Scientist: A phenylalanine sits on a helix of our target, phosphoglycolate phosphatase from Pseudomonadota, in a site it shares with prolines, alanines, histidines and a few charged residues. We are comparing variants of an 85-residue minibinder against that site.

The target sequence is: MSARFSVRAVLFDLDGTLADTAPDLGGALNRLRERRGLPALPISQLRPVASAGARGMLGAGLGMHPGDDDYETARAEFLTEYEAALDRDTRLFDGVAGCLASLAQCGLSWGIVTNKATRFTGPVVAGLGLDRLTSVVISGDTTPHAKPHPAPLFEACRRLGVAPREAVYVGDDLRDIEAARAAGMPAIAAAYGYLGATPDLDAWGADAVIATPLDLLSLLAPL

The starting binder is: GKKLSEEAYGLWYIAEEIVKLSGDKEAKDFLKEVEKSIEKGELKSPKKLRKLQKKALKILKKTDSSDKFKIEELEYVARYHLKRL

This is the structural model for those sequences.
């Protein structure tokens, strides 16, 4: 075993990295489909785009895209459905709880950086008990720009009291890798996550790839 | 939306932070220059990115701010990207 990154902190995406949120996002889409007289789609069909939130769900689930006449109405309906049942089936991925416990035992700080809006992030984080484990949660509307802009990562570092070069970012989407590299921060791809509709992980240019949350631990050396 | 490279996103952040650190005309003009370059798609050019990152470093070197840690962070990011361009 050889550590690759000397760090004081780890930053994580939420959807597709710490939490499997696709069942509840897909559930909300399927309730919207039902009201429109359409059969439910398998969650497996929706899962790859879950990190894109409403835009991904409406695209994959209804063929609707920003700019379409009814898009904003459908988006508002989708978000209402999601908000009503956002923590029903959402769970931490296997290995996440153990990974976070090990970070704490090693004296490493950690936080969450997600493009999910605060109104949804708060209840999800609370429902998973993560708010008792970290006070650093940066949502998509916390800073003026969301990922792949690096501002959310710098804000997380500021709140944790670490320099960006003392942290790594772990995420399951190309935008996560881009944001980390824009910040000059090592980027770790969570291959167990959602990855997008047509993933090409080799092309993302991540500094490392982990197949399970626990694989992260062997990459880190505490500063 | 418009696809920006990680180097372009880093430059944009640095320009925004320079304004927060000094707020002077040079800082504000630099941010406007970067934003205009984004709007015109000019940051796809590595030559243009290198030029603006070097300008960012010159401005940071002249920036009189009590937040020396933030200045060092921004200089690190600028040099990080210059090495990759």
């Amino acid at each position: 075993m050889s550590a690759r990154f000397s760090v004081r902190a780890v930053l994580f995406d939420l959807d597709g990295t710490l939490a499997d949120t696709a069942p509840d996002l897909g559930g909300a889409l399927n309730r919207l489909r039902e009201r429109r007289g359409l059969p439910a789609l398998p969650i497996s069909q929706l899962r790859p785009v879950a990190s894109a939130g409403a835009r991904g769900m409406l695209g994959a689930g209804l063929g609707m895209h920003p700019g379409d006449d009814d898009y904003e109405t459908a988006r508002a309906e989708f978000l209402t459905e999601y908000e009503a049942a956002l923590d029903r089936d959402t769970r931490l991925f296997d290995g996440v709880a153990g990974c976070l416990a090990s970070l704490a035992q090693c004296g490493l700080s950690w936080g969450i950086v997600t493009n999910k809006a605060t109104r949804f992030t708060g209840p999800v984080v609370a429902g998973l008990g993560l708010d008792r484990l970290t006070s650093v949660v940066i949502s998509g509307d916390t800073t003026p720009h969301a990922k792949p802009h690096p501002a959310p990562l710098f804000e997380a570092c500021r709140r944790l009291g670490v320099a960006p070069r003392e942290a790594v970012y772990v995420g399951d989407d190309l935008r996560d890798i881009e944001a980390a590299r824009a910040a000059g921060m090592p980027a770790i791809a969570a291959a167990y996550g959602y990855l997008g509709a047509t993933p090409d992980l080799d092309a993302w240019g991540a500094d490392a790839v982990i197949a399970t949350p626990l694989d992260l631990l062997s990459l880190l050396a505490p500063l | 939306g418009k696809k920006l490279s990680e180097e372009a996103y880093g430059l944009w952040y640095i320009a925004e932070e320079i304004v927060k650190l000094s707020g002077d005309k040079e800082a504000k003009d630099f941010l406007k220059e970067v934003e205009k370059s984004i709007e015109k798609g000019e940051l796809k050019s590595p030559k243009k990115l290198r030029k603006l990152q070097k300008k960012a470093l010159k401005i940071l070197k002249k920036t009189d701010s009590s937040d020396k840690f933030k200045i060092e962070e921004l200089e690190y990011v600028a040099r990080y990207h210059l090495k990759r361009l």

How do they meet?

Colleague: Binder helix 1 lies against target residues from H145 to F154, plus R181 and A182. Binder helix 4 reaches F154, A163 to R165, A182 and G184. Every structure and effect on binding here is computed by a model that predicts and assesses interfaces, rather than measured.

Scientist: The first step is E6S. In helix 1, the binder's E6 rests against the target's R181 and A182 and forms a salt bridge with R181. What happens?

Colleague: Predicted binding is much stronger, and this becomes the current lead. S6 still touches both residues and hydrogen-bonds to the target's E178 backbone, while binder R84 gains contact with R181. A small polar side chain probably allows a closer fit.

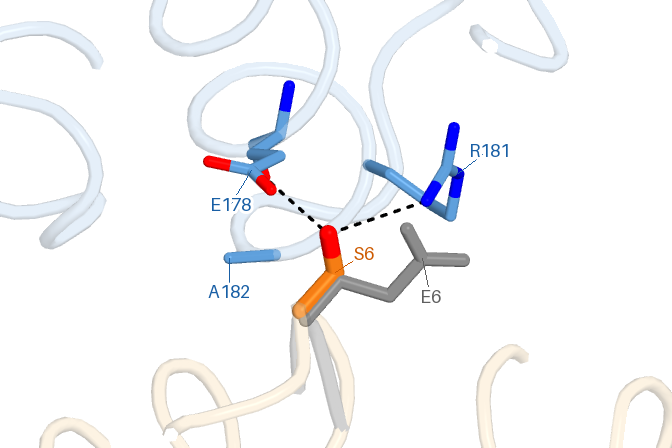
E6S beside target E178, R181 and A182, with the old side chain gray, the new one orange and target residues blue. Here and below, any dashes link polar atoms that lie close in one sampled model; the description keeps to bonds found in a majority of the models.

Scientist: What about Y9L? That helix 1 tyrosine lies against the target's loop residues P148 and H149.

Colleague: It scores far below the lead, and the model cannot place the binder reliably. In this design, the broad ring may be needed to steady the interface.

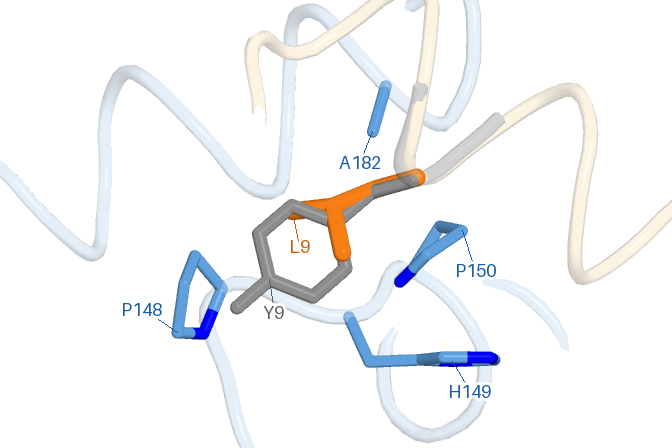
Y9L laid onto the earlier design's pose, near target P148 and H149.

Scientist: S6M replaces the serine that bonds to the target's E178 backbone and touches R181 and A182. How does it fare?

Colleague: It comes out far behind in the prediction, with no dependable bound arrangement. Methionine and glutamate are both long, which suggests that room here is limited. S6 stays.

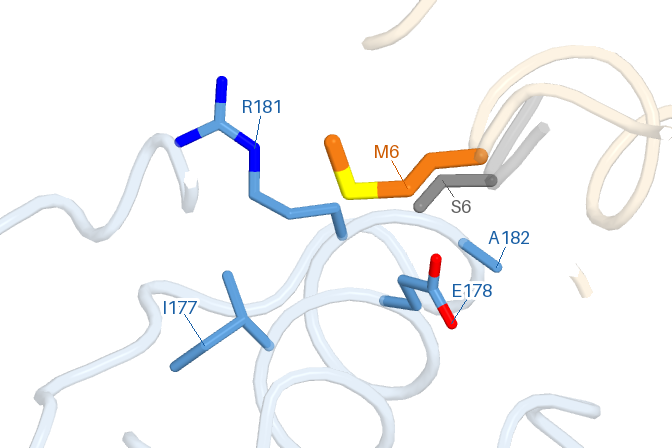
S6M with target I177, E178, R181 and A182.

Scientist: In helix 4, V77 nestles against the target's F154 and A183. What does V77E do?

Colleague: It is expected to hurt badly, and the binder's placement becomes uncertain. The likely cost is burying a charge against nonpolar side chains.

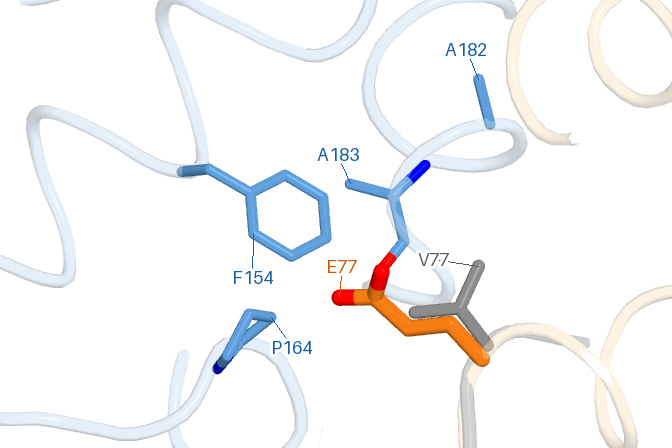
V77E laid onto the earlier design's pose, near target F154, P164, A182 and A183.

Scientist: And K70M, also in helix 4, where the lysine only grazes target F154?

Colleague: That scores above the lead and is carried forward with E6S. M70 has no consistent contact with the target, so the contacts don't explain the gain.

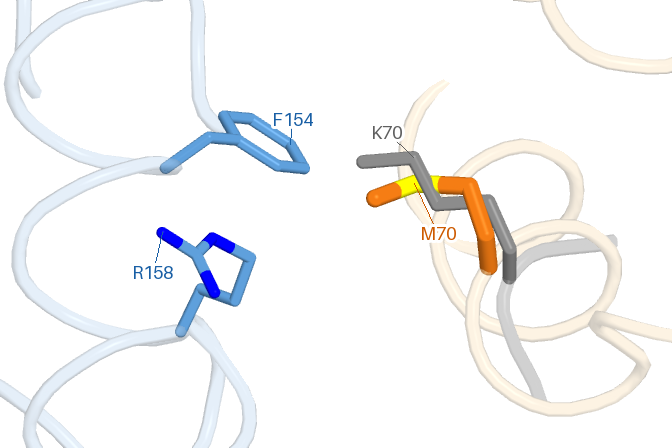
K70M with target F154 and R158.

Scientist: The binder's E73, in helix 4, touches the target loop at A163 and P164 and forms a salt bridge with R165. What about E73F?

Colleague: It is expected to be a much weaker binder, and no trustworthy complex emerges. Phenylalanine cannot form the salt bridge, and its ring may crowd the loop.

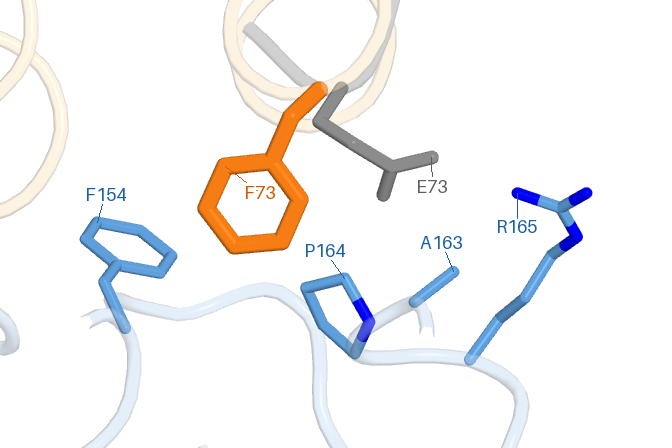
E73F with target F154, A163, P164 and R165.

Scientist: E73Y replaces the same glutamate, with the same loop contacts. How does it compare with the lead?

Colleague: It scores far below, also without a reliable placement. A hydroxyl at the end of a bulky ring apparently cannot stand in for glutamate.

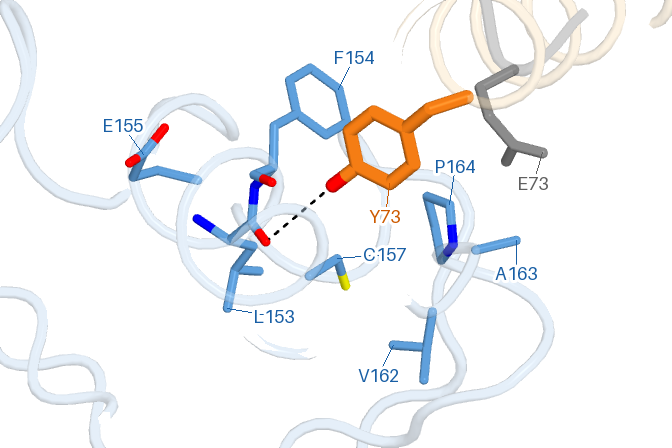
E73Y with target residues including F154, C157, A163 and P164.

Scientist: Further along helix 4, H81 leans on the target's A182 and hydrogen-bonds to its backbone. What follows from H81Q?

Colleague: Predicted binding is weaker. Q81 bonds to the backbones of target R181 and A182 but loses the packing against A182. The ring's fit seems to be worth more than the added bond.

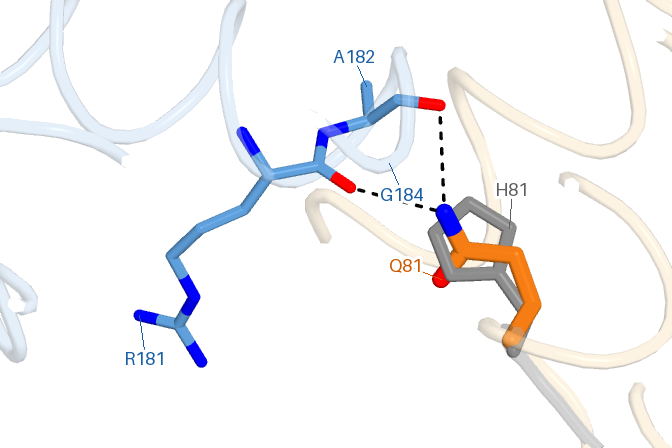
H81Q with target R181, A182 and G184.

Scientist: What of E73I, in place of the glutamate that meets target A163, P164 and R165?

Colleague: The prediction puts it far behind. I73 touches target F154 and P164, binder Y76 gains packing and a backbone hydrogen bond at target G184, and binder V77 loses target A183. The new contacts probably cannot make up for leaving R165 without its polar partner.

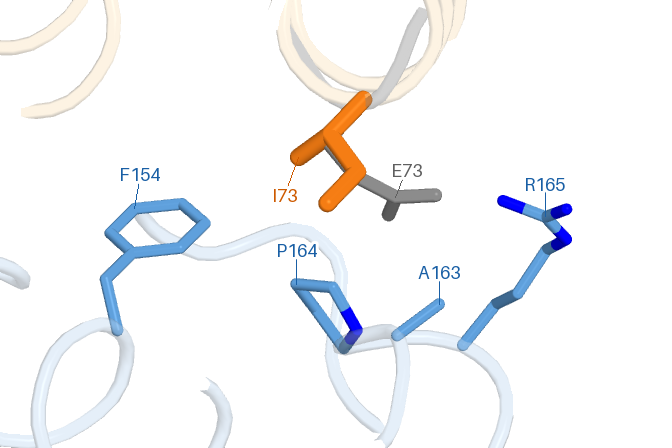
E73I with target F154, A163, P164 and R165.

Scientist: In the current lead, Y76 of helix 4 lies along target R165. What does Y76S do?

Colleague: This mutation is expected to hurt. Serine hardly reaches R165, and binder E73 loses contact with target P164. The tyrosine may help seat the helix against that loop.

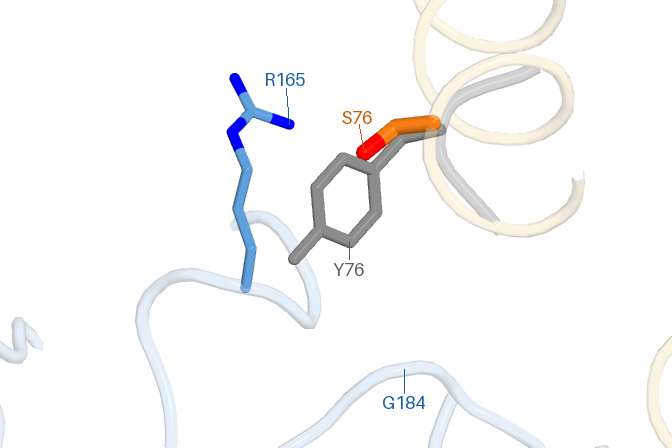
Y76S with target R165 and G184.

Scientist: Y13F removes a hydroxyl from the helix 1 ring that contacts target H149, P150, A151 and F154. What is the result?

Colleague: It comes out ahead in the prediction, joining E6S and K70M in the current lead. F13 keeps the same partners, and binder M70 now rests on F154. This largely nonpolar patch plausibly prefers a ring with no hydroxyl to bury.

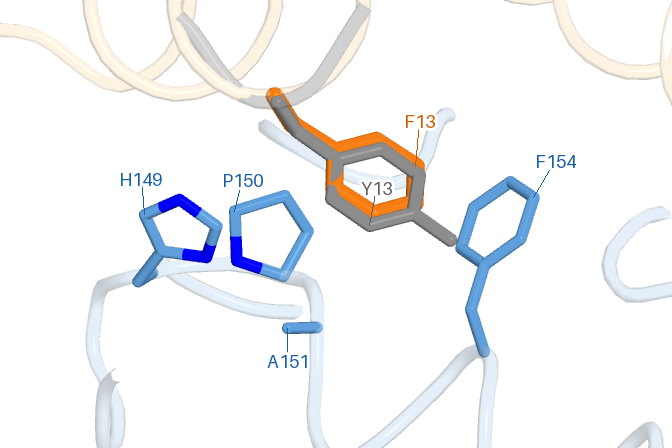
Y13F with target H149, P150, A151 and F154.

Scientist: How about H81R, replacing the histidine that touches target A182 and bonds to its backbone?

Colleague: Predicted binding is much weaker. Yet R81 touches target R181 and A182 and bonds to both backbones, and binder E73 gains target A163. The contacts alone don't explain the loss, though another positive charge near R181 may be unfavorable.

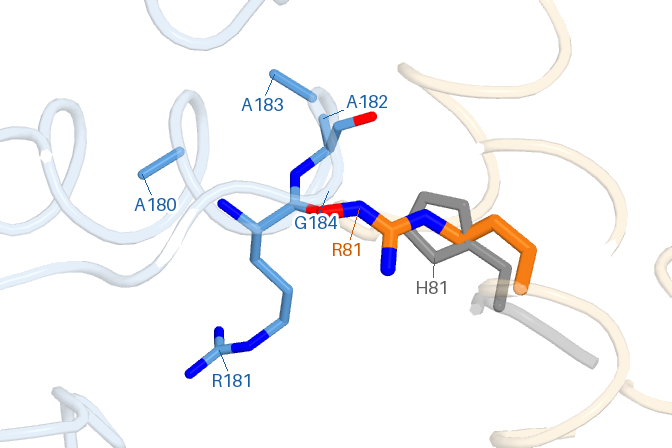
H81R with target residues A180 through G184.

Scientist: The lead's E73 now touches target P164 and keeps its salt bridge with R165. What happens with E73Q?

Colleague: It scores about level, so the lead keeps E73. Q73 holds on to P164 and hydrogen-bonds to R165, while binder Y76 picks up target G184. This suggests that a polar partner for R165 matters more than the charge itself.

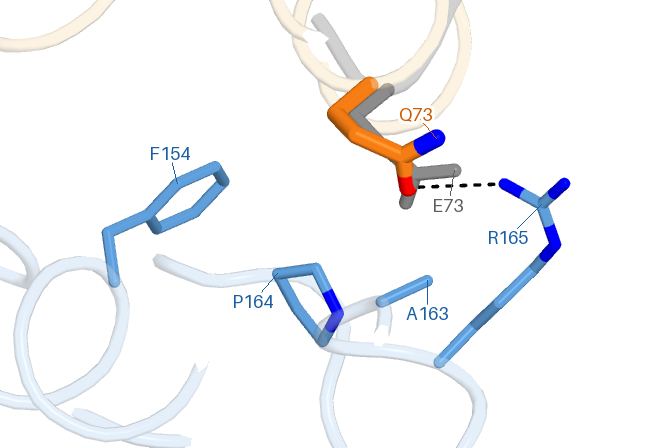
E73Q with target F154, A163, P164 and R165.

Scientist: And E73L, starting from those same glutamate contacts with P164 and R165?

Colleague: Leucine is expected to hurt greatly. It touches target F154, A163 and P164. Binder Y76 gains packing and a backbone bond at target G184, while binder F69 loses A163. As with isoleucine, nonpolar contact seems a poor trade for the link to R165.

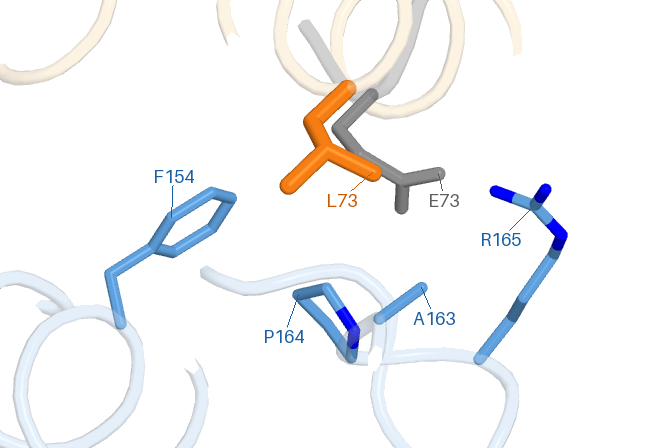
E73L with target F154, A163, P164 and R165.

Scientist: This step applies Y9L to the lead that now carries M70 and F13. The tyrosine still lies against target P148 and H149. What is predicted?

Colleague: Predicted binding is essentially unchanged, and Y9 stays. L9 keeps both contacts, although the same mutation is very costly in the earlier design. Perhaps the interface is now steady enough to tolerate it, but K70M and Y13F both separate the two backgrounds, so neither can take the credit alone.

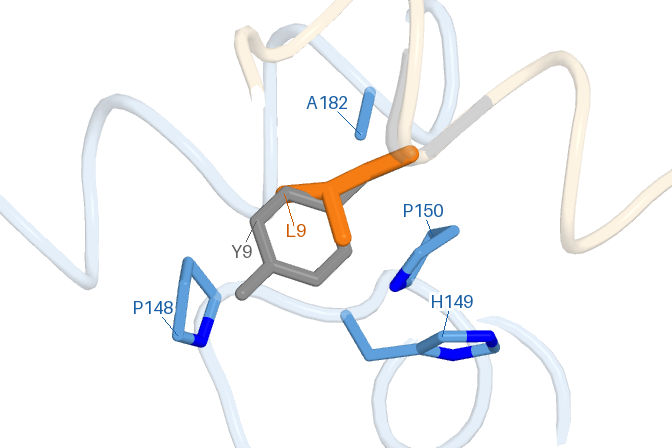
Y9L with target P148, H149, P150 and A182.

Scientist: Next door in helix 1, G10 just brushes target A182. What does G10W do?

Colleague: It scores far below the lead, and the model finds no convincing way to seat it. The helix probably passes too close to the target to fit a tryptophan.

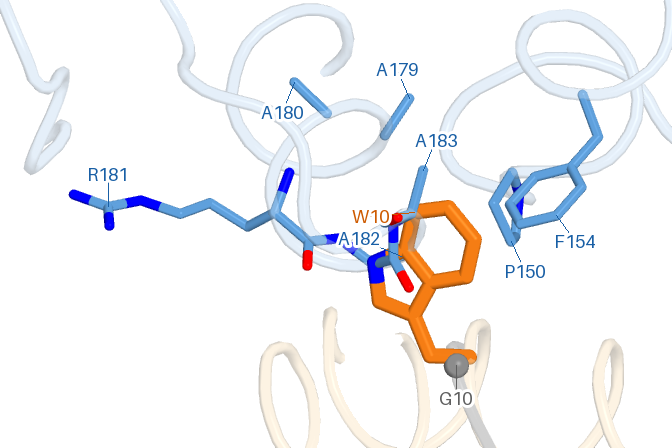
G10W laid onto the earlier design's pose, near target P150, F154 and A179 through A183.

Scientist: E16, in helix 1, hydrogen-bonds to the target's H145 and H149. How does E16Y fare?

Colleague: It is expected to be a far weaker binder. Y16 makes neither bond and only skims target P144. The carboxylate appears to bridge the histidines in a way tyrosine cannot.

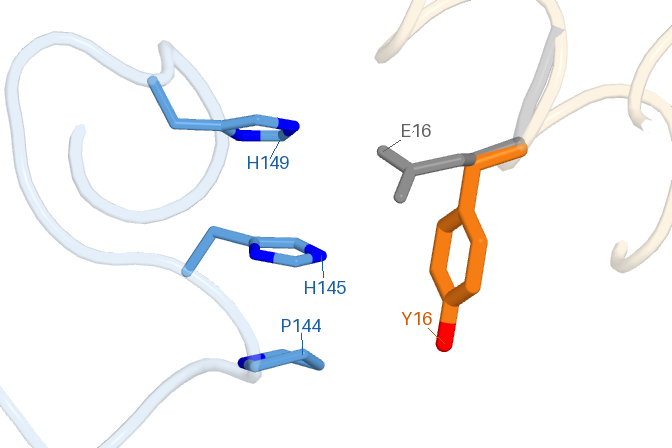
E16Y with target P144, H145 and H149.

Scientist: And S37A, in helix 2, where the serine has no lasting contact with the target?

Colleague: It comes out about even in the prediction and is not kept. Alanine doesn't engage the target either, which probably explains the indifference.

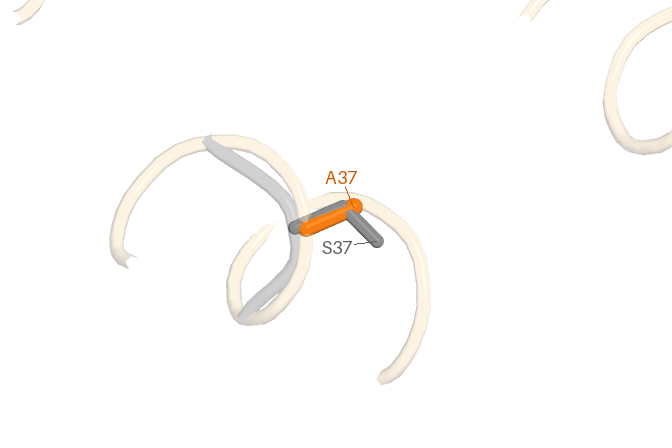
S37A, with no target residue close enough to be drawn.

Scientist: Which design ranks highest overall?

Colleague: The one with E6S, K70M and Y13F. It scores far above the start, and its interface is predicted with confidence.

Its sequence is: GKKLSSEAYGLWFIAEEIVKLSGDKEAKDFLKEVEKSIEKGELKSPKKLRKLQKKALKILKKTDSSDKFMIEELEYVARYHLKRL

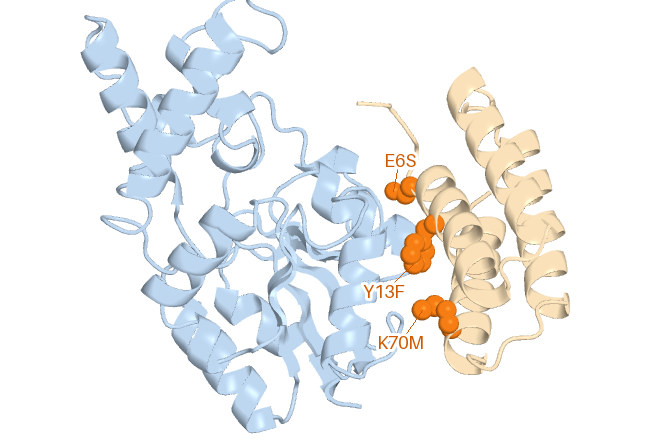
The whole final complex, with the target pale blue, the binder pale orange and the side chains changed by E6S, K70M and Y13F as orange spheres.

Scientist: So what does this target want from a binder?

Colleague: The predictions favor a nonpolar center on the target's F154, made by binder F13 and V77 with M70 alongside. Near target E178 and A182, they favor small binder residues: serine at 6, bonding to the backbone, and glycine over tryptophan at 10.

Around that center, they favor well-matched polar partners. Binder E16 bridges target H145 and H149, glutamate or glutamine at 73 meets target R165, and H81 both fits against target A182 and bonds to it. At binder position 76, tyrosine suits R165 better than serine does, while position 9 accepts leucine only in the later background. Binder W12, F69, Y80 and R84 also touch the target, but no mutation tests them.

The predictions disfavor long or bulky side chains at 6 and 10, a negative charge at 77, tyrosine at 16, glutamine or especially arginine at 81, and nonpolar or aromatic residues at 73, even when they bring new contacts.